Variants of a minibinder against an Hsp90 ATPase activator homologue

The target is the Activator of Hsp90 ATPase homologue 1/2-like C-terminal domain-containing protein from the Terrabacteria group.

Target sequence, possibly a single domain: MAVKSKPVVTLNTPSDRELVITAVVDAQRRLVWETCTKPEHVKRWWGPRRFTMTVCEIDLRPGGAWRYALRDNDTGREDGWSGVYREIAAPERAVYTEGWEAMPGHDYLVTVSYVEKDSKTTITSRLQYKSIEDRDGHLQSGMEPGMRETYDRLGEHLATLA

Starting binder: MKKISLEELKKLVENTGHEEVIKRFKVLVAYFEGNGLSEENVPEPLIKLVKSLFKRELGIDLER

Predicted structure:
Amino acid sequence: MAVKSKPVVTLNTPSDRELVITAVVDAQRRLVWETCTKPEHVKRWWGPRRFTMTVCEIDLRPGGAWRYALRDNDTGREDGWSGVYREIAAPERAVYTEGWEAMPGHDYLVTVSYVEKDSKTTITSRLQYKSIEDRDGHLQSGMEPGMRETYDRLGEHLATLA
Amino acid sequence: MKKISLEELKKLVENTGHEEVIKRFKVLVAYFEGNGLSEENVPEPLIKLVKSLFKRELGIDLER
């Protein structure tokens, strides 16, 4: 049995208002697209391990809304993230807004692409923020460990589907 | 500006009277809430970001 490797995740800051996250996962693009866009999959992997997803709503079309809610299993606190899809080019690209509901008005634009090579898929997420402080607050308050756990969970979930 | 309390930092920012600086500061605080921020502990990354904000928007070096 071939053991699937953990996703290879890099984070780059190409400008003072952007983040680019690249994750290489060991699965074909169509499966990765479905795993990232269908609620029955997203609820299994999205979020740091300490959290349980309590809401996963996706209207996958231009103008469609999406919403995730996570409960911190340690404290019981629940937080939500939501946005609106602007472009859908399945299975290779989507553009949507994303915002933490505790900070209304500070959403960012996410452009995600999926490129397959040699039975692996590279997921590239470009986040464009409204201000330097929006980007720096998000990045430097400690987002990276949770982000890496989330991609690890994605890889684990994908491995169950092979 | 080390060893500043959160309330002192908030007053410093509010006293600028600068609407955009105040708005951006509130964003930073919101992200740091639950990530080590308390009245007695203002994380060093937050202090650095506030110094950068003052320098960039007001031309002020916050060095004490």
């Amino acid at each position: 049995m071939a053991v699937k490797s953990k996703p290879v995740v890099t984070l780059n800051t190409p400008s003072d208002r952007e983040l680019v996250i690249t994750a290489v996962v060991d699965a074909q693009r169509r499966l990765v697209w479905e795993t990232c866009t269908k609620p029955e999959h997203v609820k299994r992997w999205w979020g740091p391990r300490r959290f349980t997803m309590t809401v996963c709503e996706i209207d996958l079309r231009p103008g469609g809304a999406w919403r995730y809610a996570l409960r911190d299993n340690d404290t019981g606190r629940e937080d939500g993230w939501s946005g609106v899809y602007r472009e859908i080019a399945a299975p290779e690209r989507a553009v949507y807004t994303e915002g933490w509901e505790a900070m209304p008005g500070h959403d960012y634009l996410v452009t995600v692409s999926y490129v397959e090579k040699d039975s692996k898929t590279t997921i590239t997420s470009r986040l464009q923020y409204k201000s330097i402080e929006d980007r720096d607050g998000h990045l430097q308050s400690g987002m990276e460990p949770g982000m890496r756990e989330t991609y690890d969970r994605l890889g684990e979930h994908l491995a169950t589907l092979a | 500006m080390k060893k500043i309390s959160l309330e002192e930092l908030k007053k410093l920012v509010e006293n600028t009277g600068h609407e955009e600086v105040i708005k951006r500061f509130k964003v930073l605080v919101a992200y740091f809430e639950g990530n080590g921020l308390s009245e007695e502990n203002v994380p060093e990354p937050l202090i650095k970001l506030v110094k950068s904000l003052f320098k960039r928007e007001l031309g002020i070096d916050l060095e004490r």

All structures and binding changes here are computed predictions, not measurements.

1. The starting binder is the first incumbent, meaning the best design so far. Its Phe32, in helix 2, rests against target Gln140 and Ser141. If only mutants that improve binding are worth making, does F32L qualify? It doesn't; predicted binding falls sharply. The mutant has no reliable placement on the target, which suggests that leucine cannot replace the broad aromatic ring.

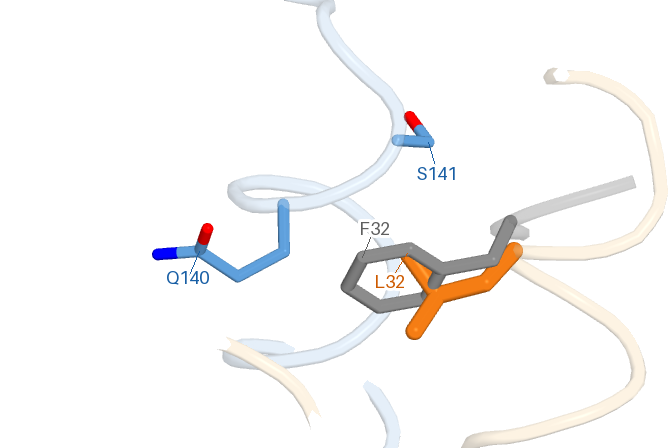
F32L beside target Gln140 and Ser141, with the old side chain gray, the new one orange and target residues blue. In every panel, a dashed line is a polar contact in that particular model; the description keeps to bonds found in a majority of the models.

2. L28N replaces a helix 2 leucine that touches target Glu133. Is binding up, down or flat? Far down in the prediction, with no dependable bound structure. Asparagine is similar in size but polar, so it probably loses nonpolar packing against the glutamate's carbon chain.

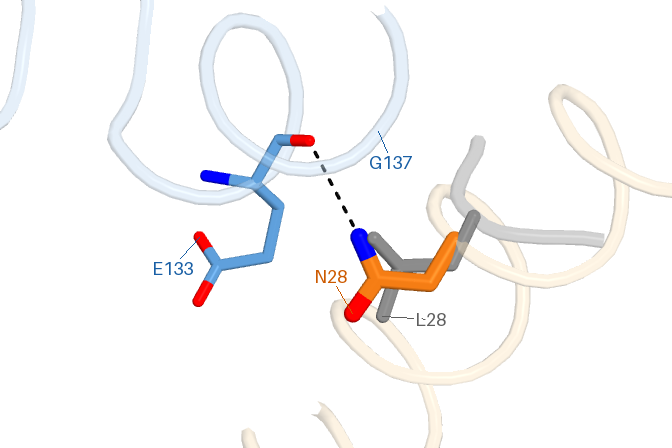
L28N with target Glu133 and Gly137.

3. V27Q and Y31E both alter helix 2, where Val27 meets target Met103, His106 and Asp134, and Tyr31 meets target Trp100, Met103, Asp134, Gly137 and His138. Is this mutant tighter or looser than the incumbent? Much looser, as modelled, and its position is uncertain. Lost packing and a new negative charge near target Asp134 could both contribute.

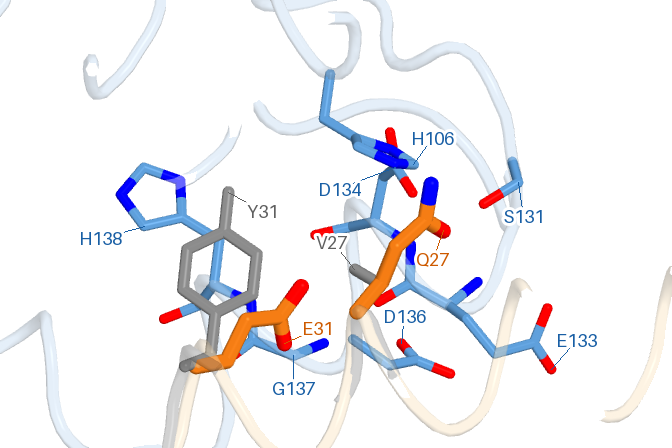
V27Q and Y31E overlaid on the earlier pose, with target His106, Glu133, Asp134, Gly137 and His138.

4. L53S changes a helix 3 leucine lying against target Glu133. Does it earn a place on a budget reserved for improvements? No; computed binding drops steeply, and no convincing complex emerges. Small, polar serine may remove packing that supports the interface or the binder's own fold.

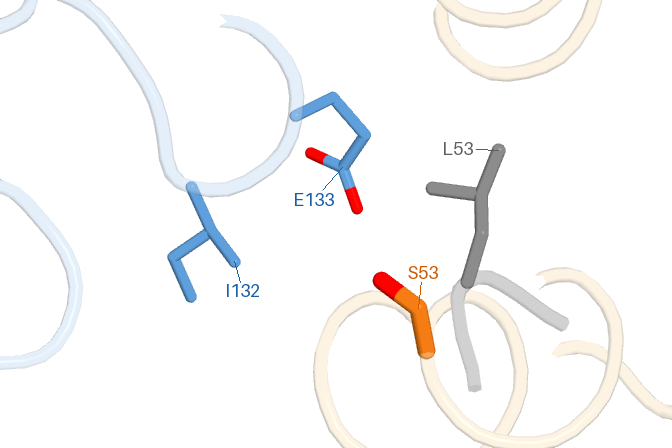
L53S overlaid on the earlier pose, with target Ile132 and Glu133.

5. L12I comes together with A30M. Binder Leu12, in helix 1, has no consistent target contact, while Ala30, in helix 2, touches target Met103. Does binding rise, fall or hold? It is predicted to rise, and the mutant becomes the incumbent. Ile12 also lacks a steady contact, and Met30 still meets target Met103. Binder Tyr31 and Asn35 gain hydrogen bonds to target Asp134 and Ser141, respectively. Binder Val27 trades target Met103 and Asp134 for Glu133, and Tyr31 leaves target Trp100. The longer methionine may improve the fit, but neither mutation can be credited alone.

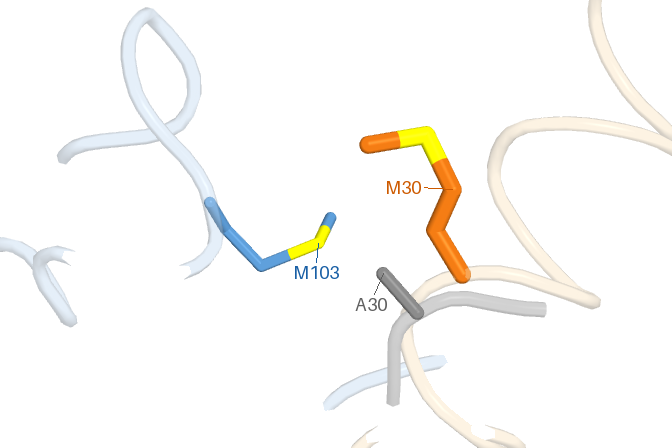
A30M with target Met103.

6. In the incumbent, Arg24 of helix 2 lies against target Glu133, though without the salt bridge seen in the starting design. Does R24K make a tighter or a looser binder? Tighter, by prediction, so it is carried forward. Lys24 touches the same glutamate, and the contacts do not explain the gain. Perhaps its slimmer positive tip fits more easily.

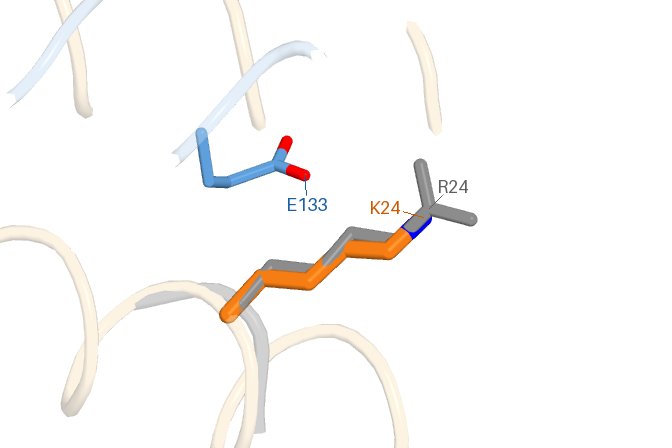
R24K with target Glu133.

7. M30P replaces the helix 2 methionine that meets target Met103. Does it qualify as an improvement? It doesn't; expected binding is far weaker. Pro30 keeps that contact, but binder Tyr31 loses its hydrogen bond to target Asp134, and binder Asn35 parts from target Ser141 entirely. Proline lacks a backbone amide hydrogen and probably distorts the helix.

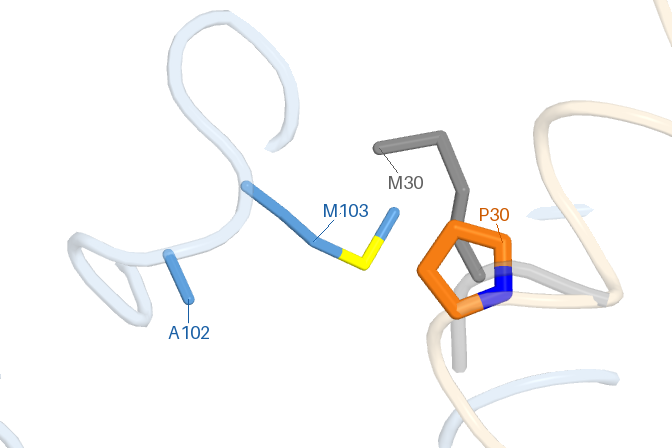
M30P with target Ala102 and Met103.

8. R64V changes the binder's last residue, a loop arginine with no lasting target contact. Up, down or flat? Predicted binding goes up, and Val64 joins the incumbent. It makes no steady contact either, and binder Asn35 loses its hydrogen bond to target Ser141. The contacts leave this gain unexplained.

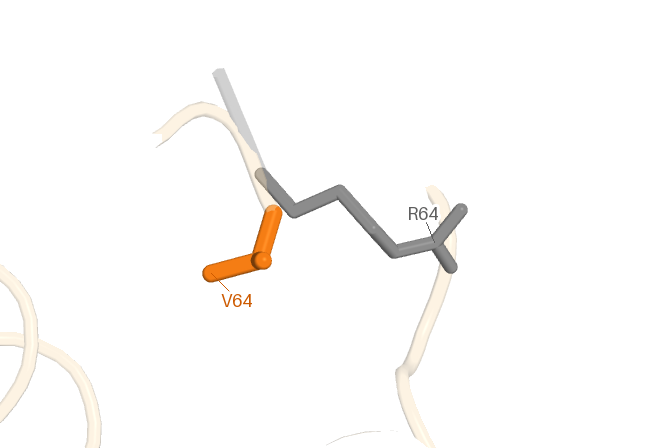
R64V, with no target residue near enough to draw.

9. K24R and L28T change helix 2 residues that both lean on target Glu133. Is the mutant tighter or looser than the incumbent? Looser, as computed. Arg24 adds a salt bridge to that glutamate, while Thr28 only grazes it. Hydrogen bonds also appear from the binder's Gly34 backbone to target Arg77 and from binder Asn35 to target Ser141. Lost leucine packing may outweigh these additions, although undoing R24K could also contribute.

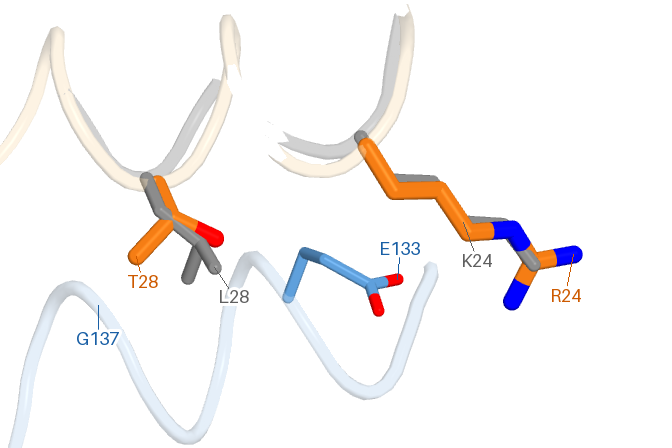
K24R and L28T with target Glu133 and Gly137.

10. M30Y puts an aromatic ring where the helix 2 methionine touches target Met103. Is it worth making if only gains count? No; modelled binding goes down. Tyr30 keeps the same partner, so the contacts offer no clear cause. A rigid ring may adapt less well than flexible methionine.

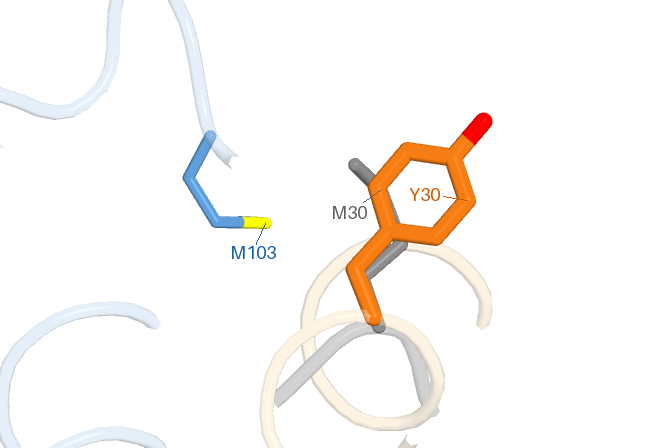
M30Y with target Met103.

11. R56M replaces a helix 3 arginine that lies against target Ile132 and forms a salt bridge with target Glu133. Does binding go up, go down or stay flat? It is predicted to go far down, with no trustworthy bound arrangement. Methionine is long but neutral, which points to a role for the positive charge.

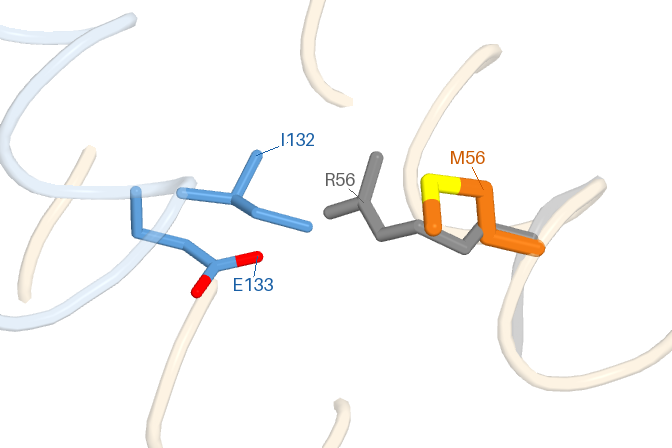
R56M overlaid on the earlier pose, with target Ile132 and Glu133.

12. K24A shortens the helix 2 lysine that contacts target Glu133. Tighter or looser than the incumbent? Much looser in the prediction, and the mutant cannot be placed with confidence. Alanine presumably lacks both the reach and the charge that suit this acidic spot.

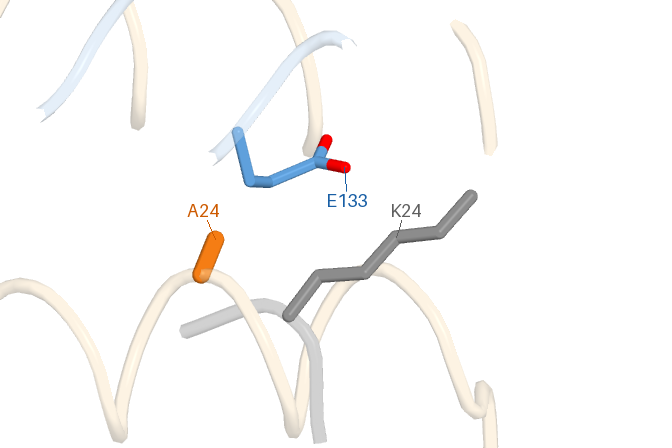
K24A overlaid on the earlier pose, with target Glu133.

13. Tyr31, in binder helix 2, touches target Met103, Asp134, Gly137 and His138 and hydrogen bonds to that aspartate. Does Y31N make the cut as an improvement? It doesn't; computed binding declines. Asn31 keeps only target Met103 and Gly137, while binder Val27 picks up target Asp134. The shorter side chain seems unable to span the patch that the ring covers.

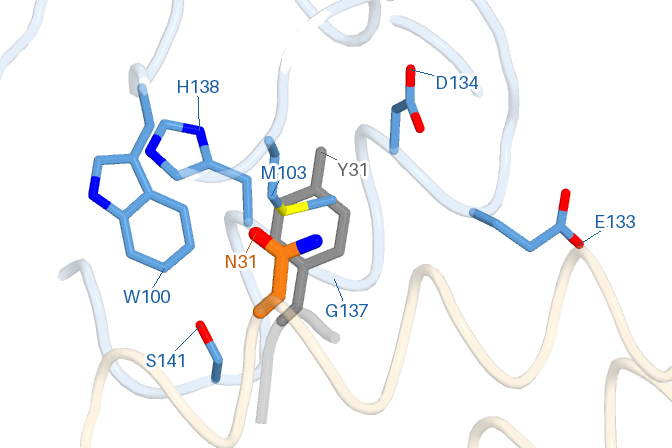
Y31N with target residues including Met103, Asp134, Gly137 and His138.

14. F32P is paired with L49F. Phe32 in helix 2 meets target Gln140 and Ser141, and Leu49 in helix 3 meets target Asp136 and Gln140. Is binding up, down or flat? Sharply down, as predicted, without a credible complex. Proline may disrupt its helix and phenylalanine may crowd its neighbours, but their effects cannot be separated.

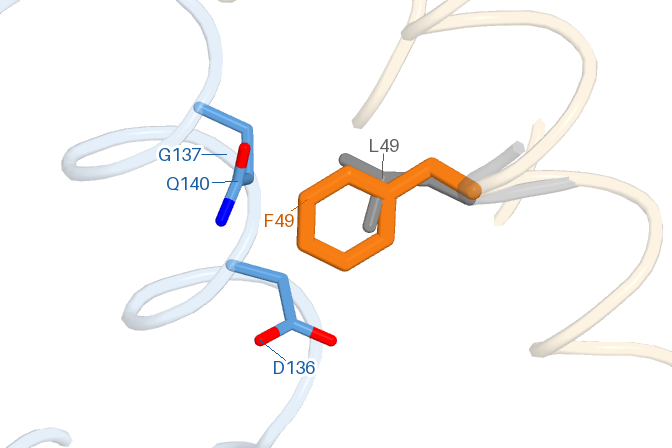
L49F overlaid on the earlier pose, with target Asp136, Gly137 and Gln140.

15. L49M alone changes that helix 3 leucine beside target Asp136 and Gln140. Is this a tighter or a looser binder than the incumbent? Far looser, as modelled. Met49 touches the same residues, so the contacts do not account for the loss. Leucine's compact, branched shape may matter.

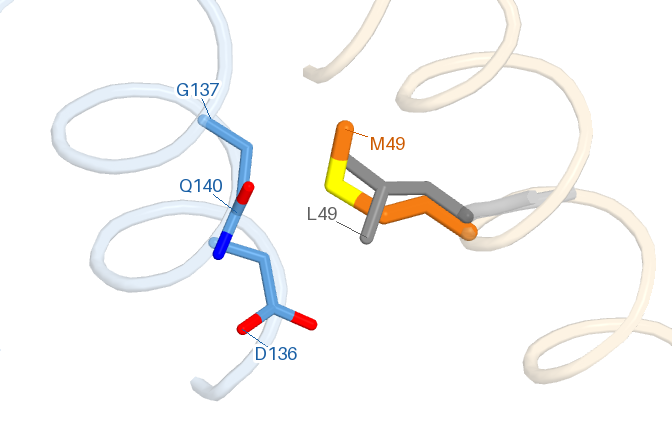
L49M with target Asp136, Gly137 and Gln140.

16. K24H places a ring where the helix 2 lysine rests on target Glu133. Does it deserve a budget kept for better binders? No; predicted binding falls a long way, even though His24 touches the glutamate and adds a hydrogen bond to it. Histidine is shorter and mostly uncharged at neutral pH, so it probably complements the acid less well.

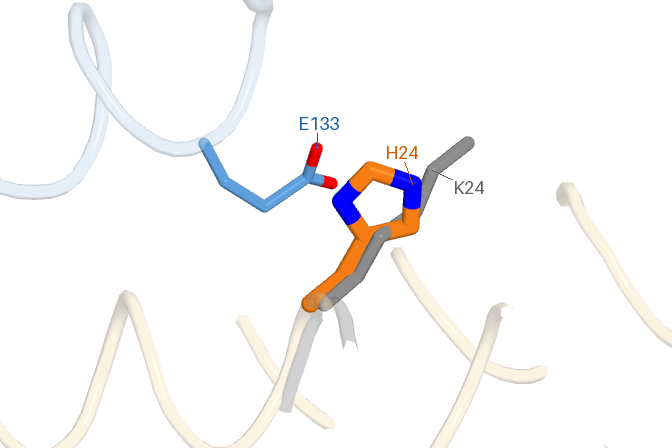
K24H with target Glu133.

17. Y31N and F32Q replace neighbouring helix 2 rings with amides. Tyr31 covers target Met103, Gly137, His138 and its hydrogen bond partner Asp134, while Phe32 covers target Gln140 and Ser141. Does binding rise, fall or hold? Computed binding falls heavily, and the bound position is unresolved. Y31N alone costs less, which suggests that F32Q adds damage by removing more aromatic packing.

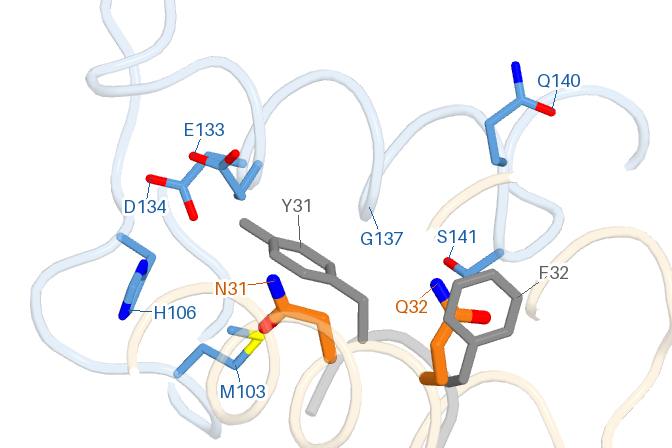
Y31N and F32Q overlaid on the earlier pose, with target Met103, Asp134, Gly137, Gln140 and Ser141.

18. R56E reverses the charge of the helix 3 arginine that touches target Ile132 and pairs with target Glu133. Tighter or looser than the incumbent? Much looser, by prediction. Glu56 holds no steady target contact, probably because repulsion replaces the salt bridge.

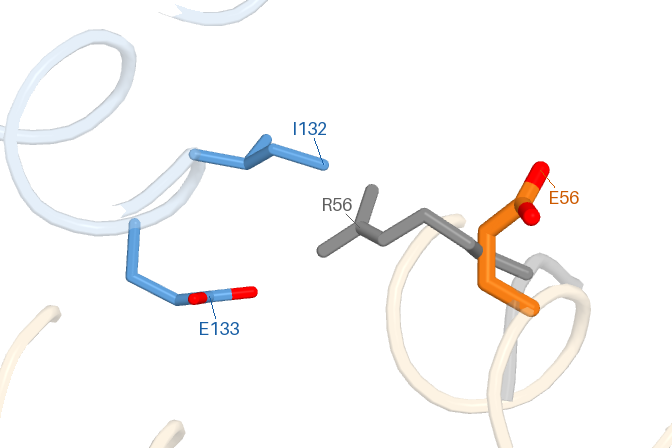
R56E with target Ile132 and Glu133.

The best design in the series carries L12I, R24K, A30M and R64V, and is predicted to bind far better than the start, with a confidently modelled interface.

Final binder: MKKISLEELKKIVENTGHEEVIKKFKVLVMYFEGNGLSEENVPEPLIKLVKSLFKRELGIDLEV

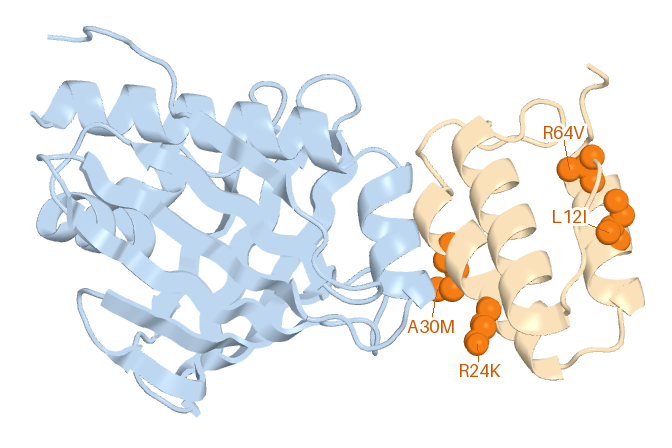
The final complex, with the target pale blue, the binder pale orange and side chains that differ from the start as orange spheres.

The predictions favor a binder whose helices 2 and 3 cover the target's helical stretch from Ile132 to Ser141 and its loop residues Met103 and His106. Around target Glu133, they favor positive charge combined with nonpolar packing: lysine at binder position 24, a salt-bridging arginine at 56 and leucine at 28. Binder Val27, never changed alone, links that glutamate to target His106.

Along binder helix 2, the preferred side chains are flexible methionine at 30 against target Met103, tyrosine at 31 for broad packing and a hydrogen bond to target Asp134, and phenylalanine at 32 against target Gln140 and Ser141. In helix 3, leucine suits position 49, and Pro45 also touches target Gln140. Binder Leu53 appears worth keeping, although it is not among the final contacts.

The predictions argue against proline within helix 2, small or polar replacements for the interface leucines and aromatic rings, and loss of positive charge near target Glu133. An added hydrogen bond or salt bridge does not by itself ensure better predicted binding.